Designing a nanobody against a multi-sensor hybrid histidine kinase

The starting design is a nanobody modelled against a helical face of its target, a multi-sensor hybrid histidine kinase from Pseudomonadota, possibly represented here by a single domain. All structures and binding effects described here come from computation, not measurement.

Target sequence: MSDADLNLLPLIDDEVIVELRDVMEDGFAELINIFLQDLPVQIEQLQGAIAQGNADDLYRVAHKLKSGCGSIGAPRLTELVRRLEQAGRQKTLEGAVELLRQAETVAGETVAGLQAQLN

Starting nanobody: QVQLQESGGGLVQAGGSLRVSCAASGRTFGIRTKAWFRQAPGKEREFLAAMGVFGNTLYGDSVRGRFTISRDYAKNSVDLQLDGLRPEDTAVYYCAASTRTTTSSSLKSYDYWGQGTQVTVSS

Here is the predicted structure of the unmutated complex.
């Protein structure tokens, strides 16, 4: 998927957010806060995997983060993390630095979007 | 404990450039923001730049676009590129770190500090 295709994905999937509010009720804020608490740790783990040239760790961390991003309704971040997961699976760290840089930026924007949901 | 180690300082002529690097070791999990400060003789410690875990940056006014903070992904370090150096940039340059994801120019926001690296700019 090209960079142009990435920009077509929203930062936050409003339909997922509506469903989460309905299903989780009082637990919605806790779910969001758990994701927000975990995200910086997972980004740090991705940074470490790339610095160490550890493709297996890159795959494992990205795979887990991808699932969390999808569940919370963050499709743009999900796609970047999927590309990082693929880089780890294919043992190709060329280009992973740029993907991580993009994921860091989109993660920050996603954090702001999710925080706005906590009114 | 977290240990921050600065490197890359030295003597350079006015107009020159240096790159200073900050690496963390020890109990580094949860370190989310790194910053650069400097302290010239007889002056208070001055904020230069900060970078958070999401690549968010903040710059102090005194550097006026001459200094650039970046992450070196191969070394997992946060570096400060010092361009257009002047004799008044002579100082000890310090790396600092925080567990907060937001950047700040306040000394009080940073709980971990390196020993510093000397940058000396000659005429």
């Amino acid at each position: 998927m090209s960079d142009a295709d990435l920009n077509l994905l929203p930062l936050i999937d409003d339909e997922v957010i509506v469903e989460l509010r309905d299903v989780m009720e009082d637990g919605f804020a806790e779910l969001i806060n758990i994701f927000l608490q975990d995200l910086p740790v997972q980004i740090e783990q991705l940074q470490g995997a790339i610095a160490q040239g550890n493709a297996d760790d890159l795959y494992r961390v990205a795979h887990k983060l991808k699932s969390g991003c999808g569940s919370i309704g963050a499709p743009r971040l999900t796609e970047l993390v999927r590309r990082l997961e693929q880089a780890g699976r294919q043992k190709t760290l060329e280009g992973a630095v740029e993907l991580l840089r993009q994921a860091e930026t989109v993660a920050g924007e996603t954090v702001a979007g999710l925080q706005a949901q906590l009114n | 404990q977290v240990q921050l180690q600065e490197s890359g300082g030295g003597l350079v002529q006015a107009g020159g450039s240096l790159r200073v690097s900050c690496a963390a070791s020890g109990r580094t999990f949860g370190i989310r923001t790194k910053a650069w400060f400097r302290q010239a003789p007889g002056k208070e410690r001055e904020f230069l730049a900060a970078m958070g875990v999401f690549g968010n940056t903040l710059y102090g006014d005194s550097v006026r676009g001459r200094f650039t903070i970046s992450r070196d992904y191969a070394k997992n370090s946060v570096d400060l590129q010092l361009d257009g150096l002047r004799p008044e940039d002579t100082a000890v340059y310090y790396c600092a770190a925080s567990t907060r994801t937001t950047t700040s120019s306040s000394l009080k926001s940073y709980d971990y500090w390196g020993q510093g690296t000397q940058v000396t700019v000659s005429s």

Numbering runs sequentially along each chain and follows no antibody scheme. In the nanobody's CDR2, F54 lies against target L39, P40, I43, A107, G108 and V111, while V53 touches target I43. R32 in CDR1 and T101 in CDR3 both meet target P40. The framework also takes part: R71 contacts target Q47 and forms a salt bridge with E104, and Y73 rests on target V97, L100, R101 and E104, with a hydrogen bond to the last. Each variant is built on, and compared with, the best design so far, which we call the working design. Mutations are always in the nanobody.

Binding-wise, the R32Y variant is predicted to be severely impaired. The CDR1 arginine lies against target P40, whereas the tyrosine variant cannot be placed reliably on the target. A rigid aromatic ring may be harder to accommodate than a flexible chain in this version of the loop. We keep the starting design.

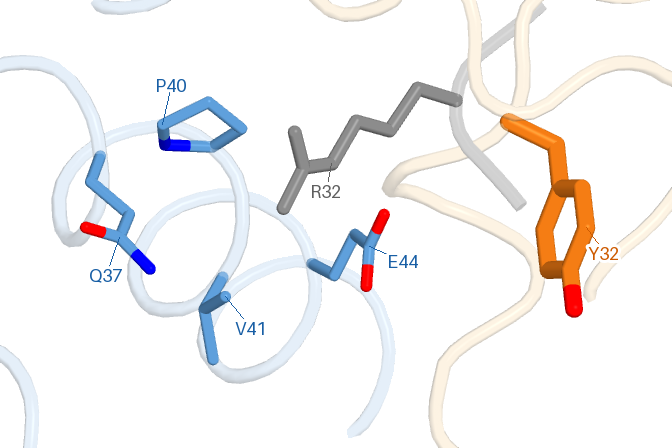
R32Y laid onto the earlier pose near target Q37, P40, V41 and E44, with the old side chain gray, the new one orange and target residues blue. The close-ups each come from a single predicted structure, whose polar contacts are dashed; the discussion ignores those that don't recur across predictions.

If G30S is made, the working design is expected to remain by far the better binder. G30, in CDR1, only grazes target E44, and with serine there is no dependable pose. Glycine allows backbone shapes that other residues disfavor, and this loop may need one.

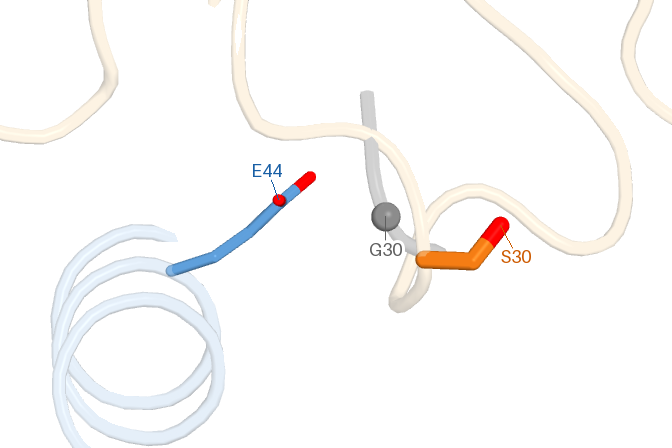
G30S beside target E44.

The nanobody with S106R roughly matches the working design in predicted binding. Neither serine nor arginine at this CDR3 position keeps a contact with the target, so the added charge apparently has no partner. The serine stays.

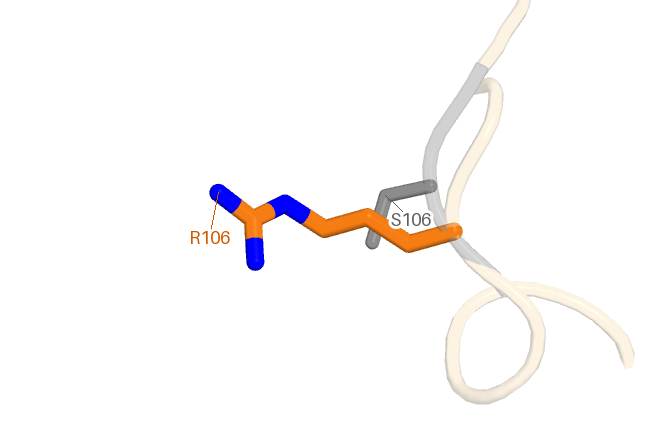
S106R, with no target residue close enough to draw.

Next we model G30N, which appears to impair binding greatly. The glycine's faint contact with target E44 gives way to an uncertain placement of the whole nanobody. Asparagine can often adopt glycine-like backbone angles, so its failure suggests that room for a side chain matters too.

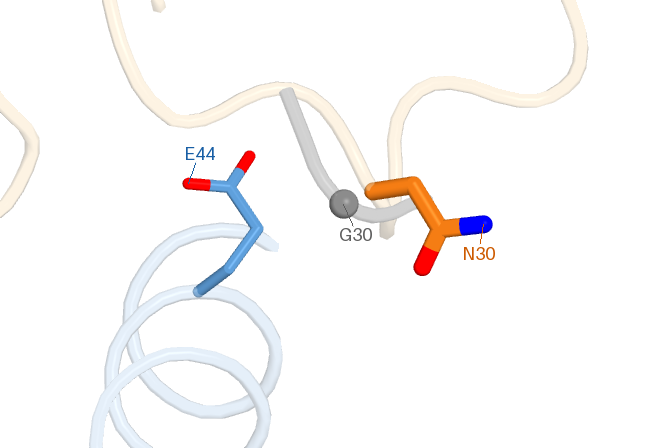
G30N beside target E44.

If we introduce V53P, we see much looser predicted binding. The CDR2 valine touches target I43, but the proline variant finds no convincing pose. Proline restricts the backbone and removes an amide hydrogen, which could distort the loop just before F54.

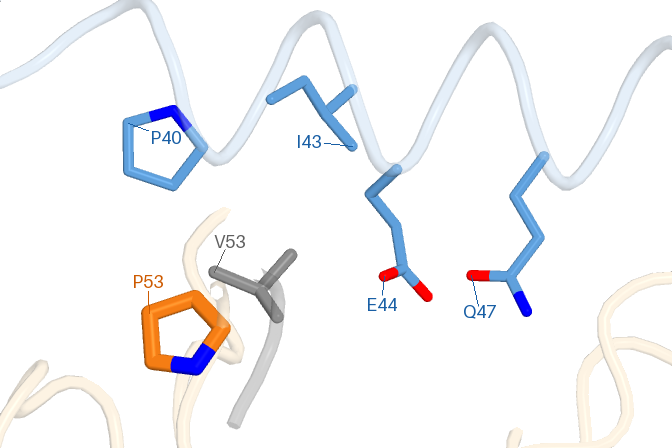
V53P near target P40, I43, E44 and Q47.

For F29S, the prediction flags a gain in affinity. Both phenylalanine and serine at this CDR1 position merely brush target E44, so their own contacts do not explain it. In the new model, however, nanobody G30 makes a backbone hydrogen bond to E44, and R32 forms a salt bridge with it. Removing the bulky ring may let the loop settle against this glutamate. The F29S variant becomes the working design.

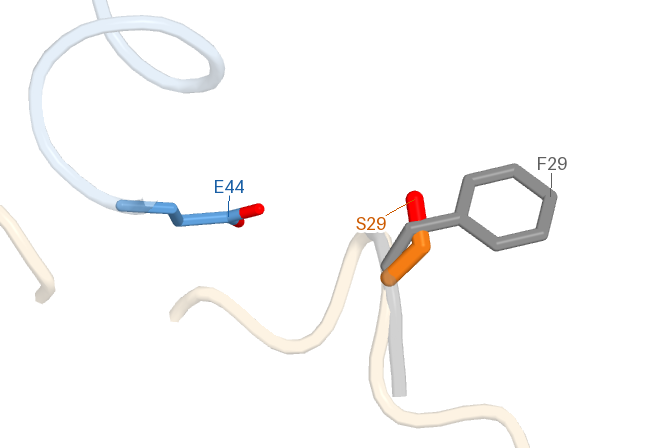
F29S beside target E44.

In predicted binding, the G30Y variant is impaired. The tyrosine makes no lasting target contact, and both the backbone hydrogen bond from position 30 and the R32 salt bridge to target E44 disappear. A large side chain here seems to shift CDR1 away from its partner, so we keep glycine.

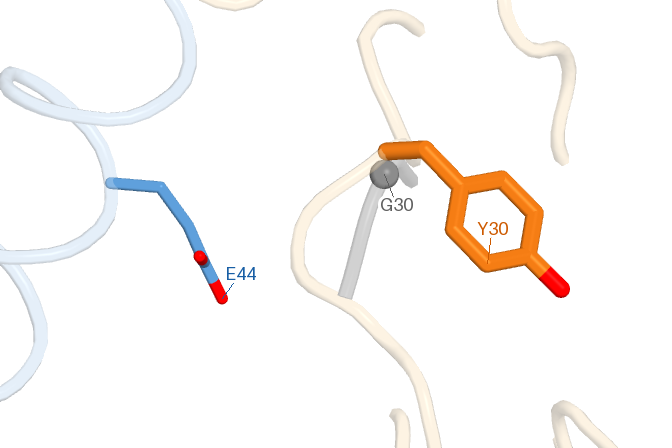
G30Y beside target E44.

With K34M, the working design is expected to stay well ahead, by a large margin. Neither lysine nor methionine at this CDR1 position touches the target consistently, yet the variant binds in a different pose in the model. Direct contacts cannot account for this; the lysine may help to organize the loops.

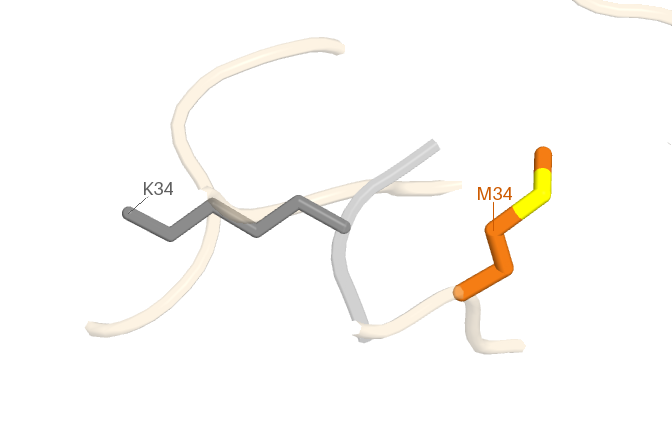
K34M, with no target residue close enough to draw.

The nanobody with F54E is predicted to underperform the working design badly. In the working design, the CDR2 phenylalanine covers target L39, P40, A107, G108 and V111; with glutamate, no trustworthy pose emerges. This patch is nonpolar, so a carboxylate would probably shed water without finding a partner, while also giving up the ring's broad surface.

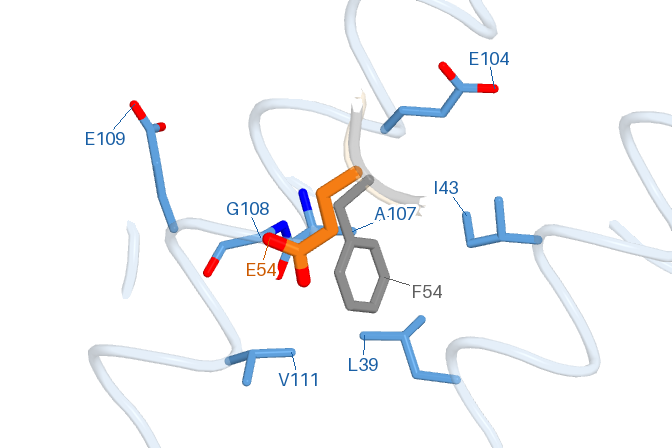
F54E laid onto the earlier pose, among target L39, I43, E104, A107, G108, E109 and V111.

We then model G55D, and it appears to weaken binding sharply. G55, in CDR2, lies at the edge of contact with target E104, and the aspartate variant has no well-defined placement. Repulsion between two acids is a plausible cause, as is the loss of glycine's flexibility.

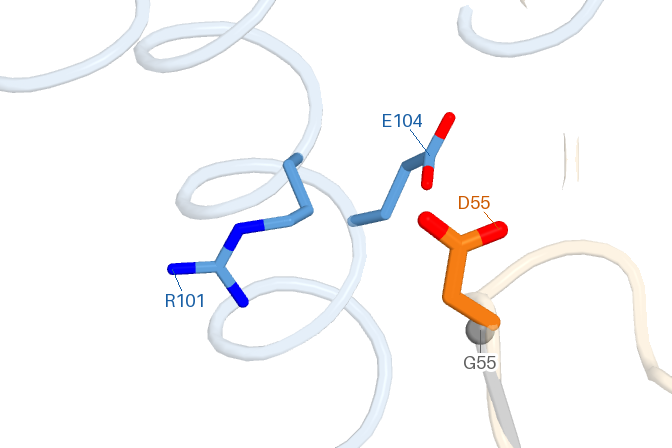
G55D laid onto the earlier pose, near target R101 and E104.

If we introduce S29N, predicted binding holds about steady. Asparagine, like serine, only skims target E44. Either small polar residue seems acceptable at this CDR1 position, which fits the idea that the earlier gain came from removing phenylalanine. Serine is carried forward.

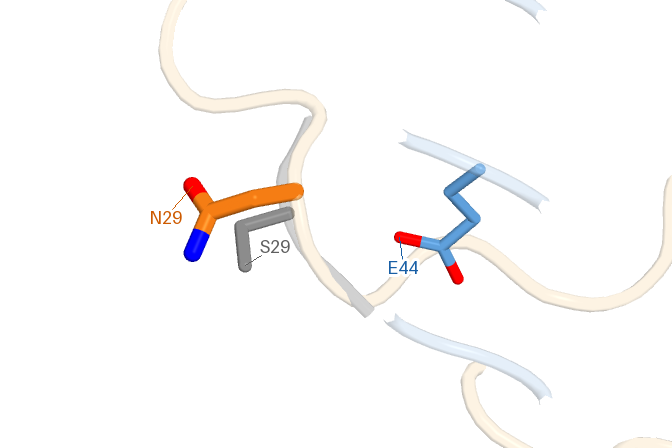
S29N beside target E44.

For S109D, the prediction indicates little or no change in affinity. This CDR3 position has no sustained target contact as serine or as aspartate, so its charge seems to matter little. The working design stands.

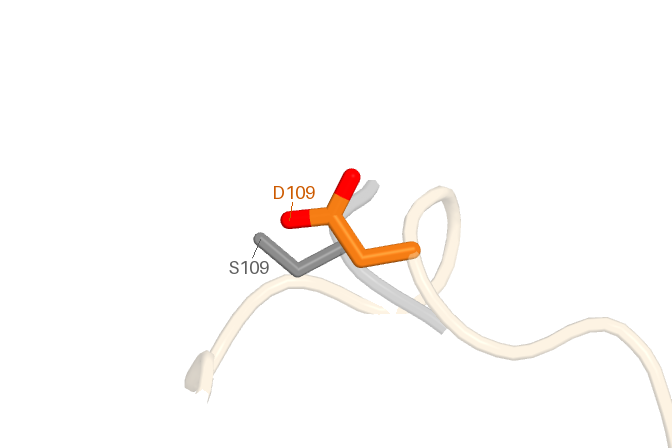
S109D, with no target residue close enough to draw.

The G55E variant is heavily impaired in modelled binding. Glycine just reaches target E104, while glutamate leaves the pose unresolved, as aspartate did. A longer acid is thus no remedy, even with target R101 nearby. Since both replacements are acidic, we cannot separate charge repulsion from a need for glycine.

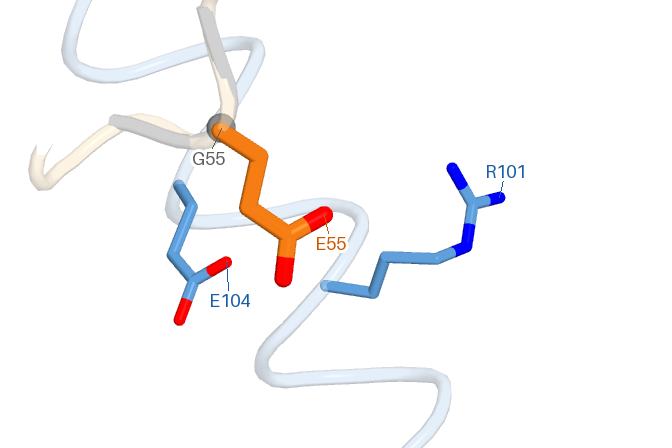
G55E laid onto the earlier pose, near target R101 and E104.

If V53S is made, the working design is predicted to be much the stronger binder. The valine's contact with target I43 is nonpolar, and the serine variant cannot be positioned with confidence. A small hydroxyl side chain probably offers that isoleucine too little hydrocarbon surface.

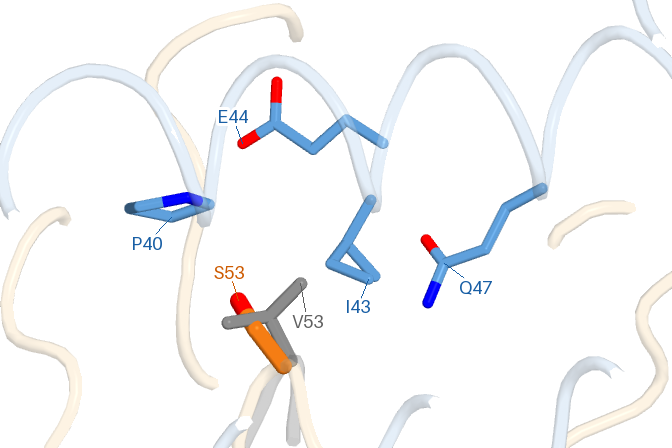
V53S laid onto the earlier pose, near target P40, I43, E44 and Q47.

The nanobody with F54I falls far behind the working design in computed binding. Phenylalanine spans the target patch from L39 and P40 to A107, G108 and V111, whereas isoleucine yields no reliable pose. Hydrophobicity alone therefore seems insufficient. A flat ring can lie close over alanine and glycine on a helix in a way that a shorter, branched chain may not.

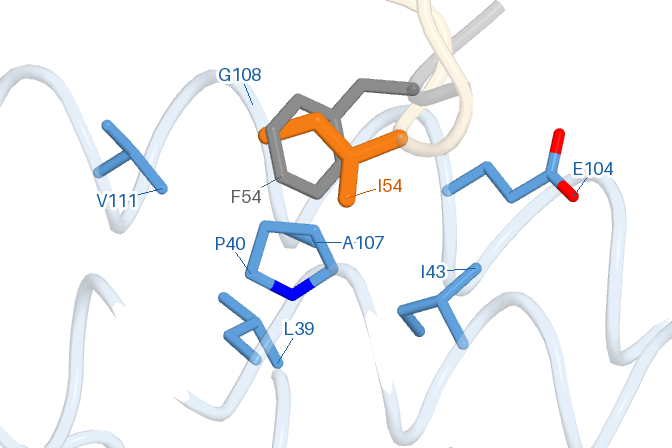
F54I among target L39, P40, I43, E104, A107, G108 and V111.

Here we model G30D, which appears to impair binding. The backbone hydrogen bond to target E44 is lost, the aspartate gains no stable contact, and nanobody T101 leaves target P40. Repulsion from E44 may contribute, but neutral replacements also fared poorly, so the likelier common cause is the loss of glycine itself.

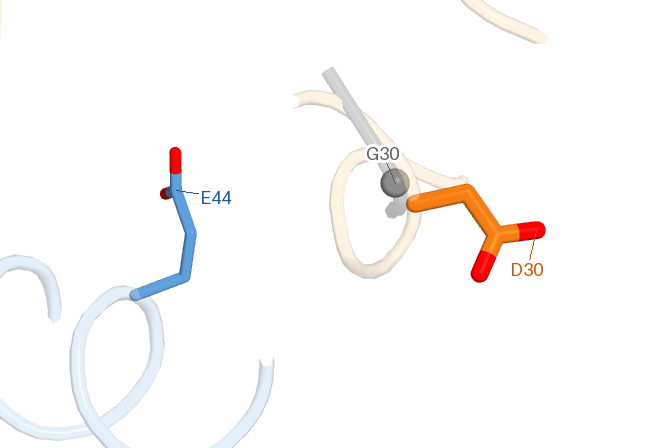
G30D beside target E44.

If we introduce V53I, we see tighter predicted binding. Valine touches only target I43, while isoleucine reaches P40, I43 and E44, although nanobody F54 gives up its own contact with P40. The extra carbon appears to fill space along the helix while preserving the branched, nonpolar character that serine and proline did not reproduce. V53I joins F29S in the working design.

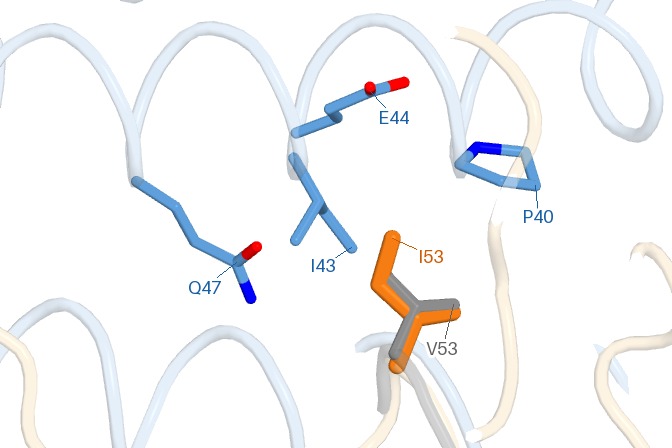
V53I near target P40, I43, E44 and Q47.

For R32Y, now made on top of F29S/V53I, the prediction flags a gain in affinity. Arginine contacts target P40 and forms a salt bridge with E44. Tyrosine gives up the salt bridge but lies against both residues, and nanobody F54 regains P40. Aromatic rings stack well on proline, which may outweigh an exposed ion pair. The same mutation was very unfavorable in the starting design, so F29S, V53I or both presumably prepare the site; these variants do not tell us which. We keep the tyrosine.

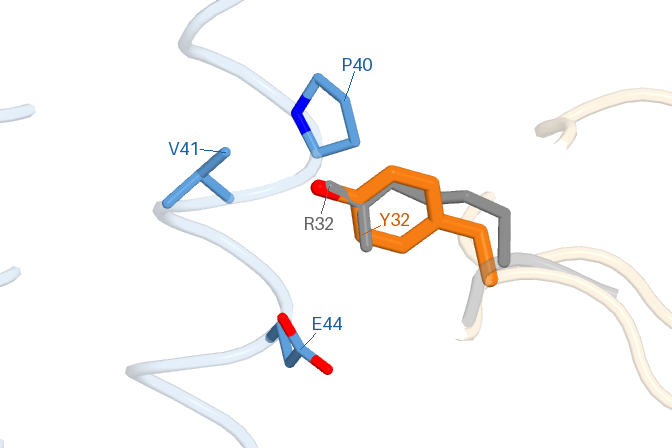
R32Y near target P40, V41 and E44.

The best design overall is F29S/R32Y/V53I. It is predicted to bind far better than the starting nanobody, and its interface is modelled with confidence.

Final nanobody: QVQLQESGGGLVQAGGSLRVSCAASGRTSGIYTKAWFRQAPGKEREFLAAMGIFGNTLYGDSVRGRFTISRDYAKNSVDLQLDGLRPEDTAVYYCAASTRTTTSSSLKSYDYWGQGTQVTVSS

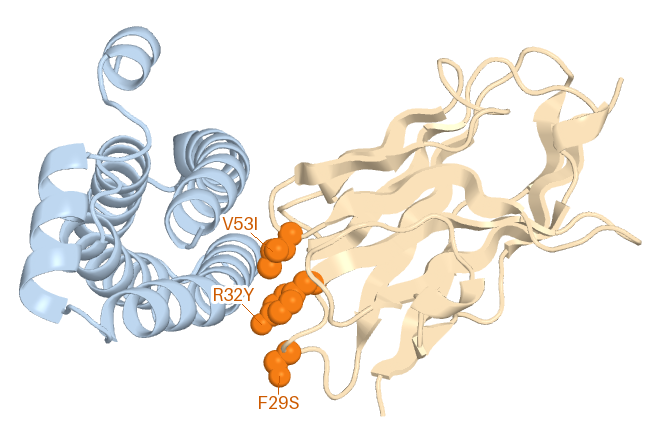
The final complex, with the target pale blue, the nanobody pale orange and the side chains that differ from the start as orange spheres.

The predictions favor a binder that surrounds target P40 and covers the nonpolar surface beside it. That means an aromatic ring at nanobody position 54, where phenylalanine spans target L39, P40, I43, A107, G108 and V111, and a branched hydrophobe at 53, with isoleucine preferred. In CDR1 they favor a small polar residue at 29 and glycine at 30, whose backbone bonds to target E44. Tyrosine at 32 is favored with the changes at 29 and 53 in place. Nanobody T101 on target P40, R71 on Q47, and Y73 on V97, L100, R101 and E104 complete the interface, though none of these was varied.

The models argue against adding a side chain at nanobody position 30, placing an acid at 55 near target E104, using serine or proline at 53, or trading the ring at 54 for glutamate or isoleucine. They also favor keeping K34, despite its lack of steady contact, while the charges tried at 106 and 109 bring no predicted benefit.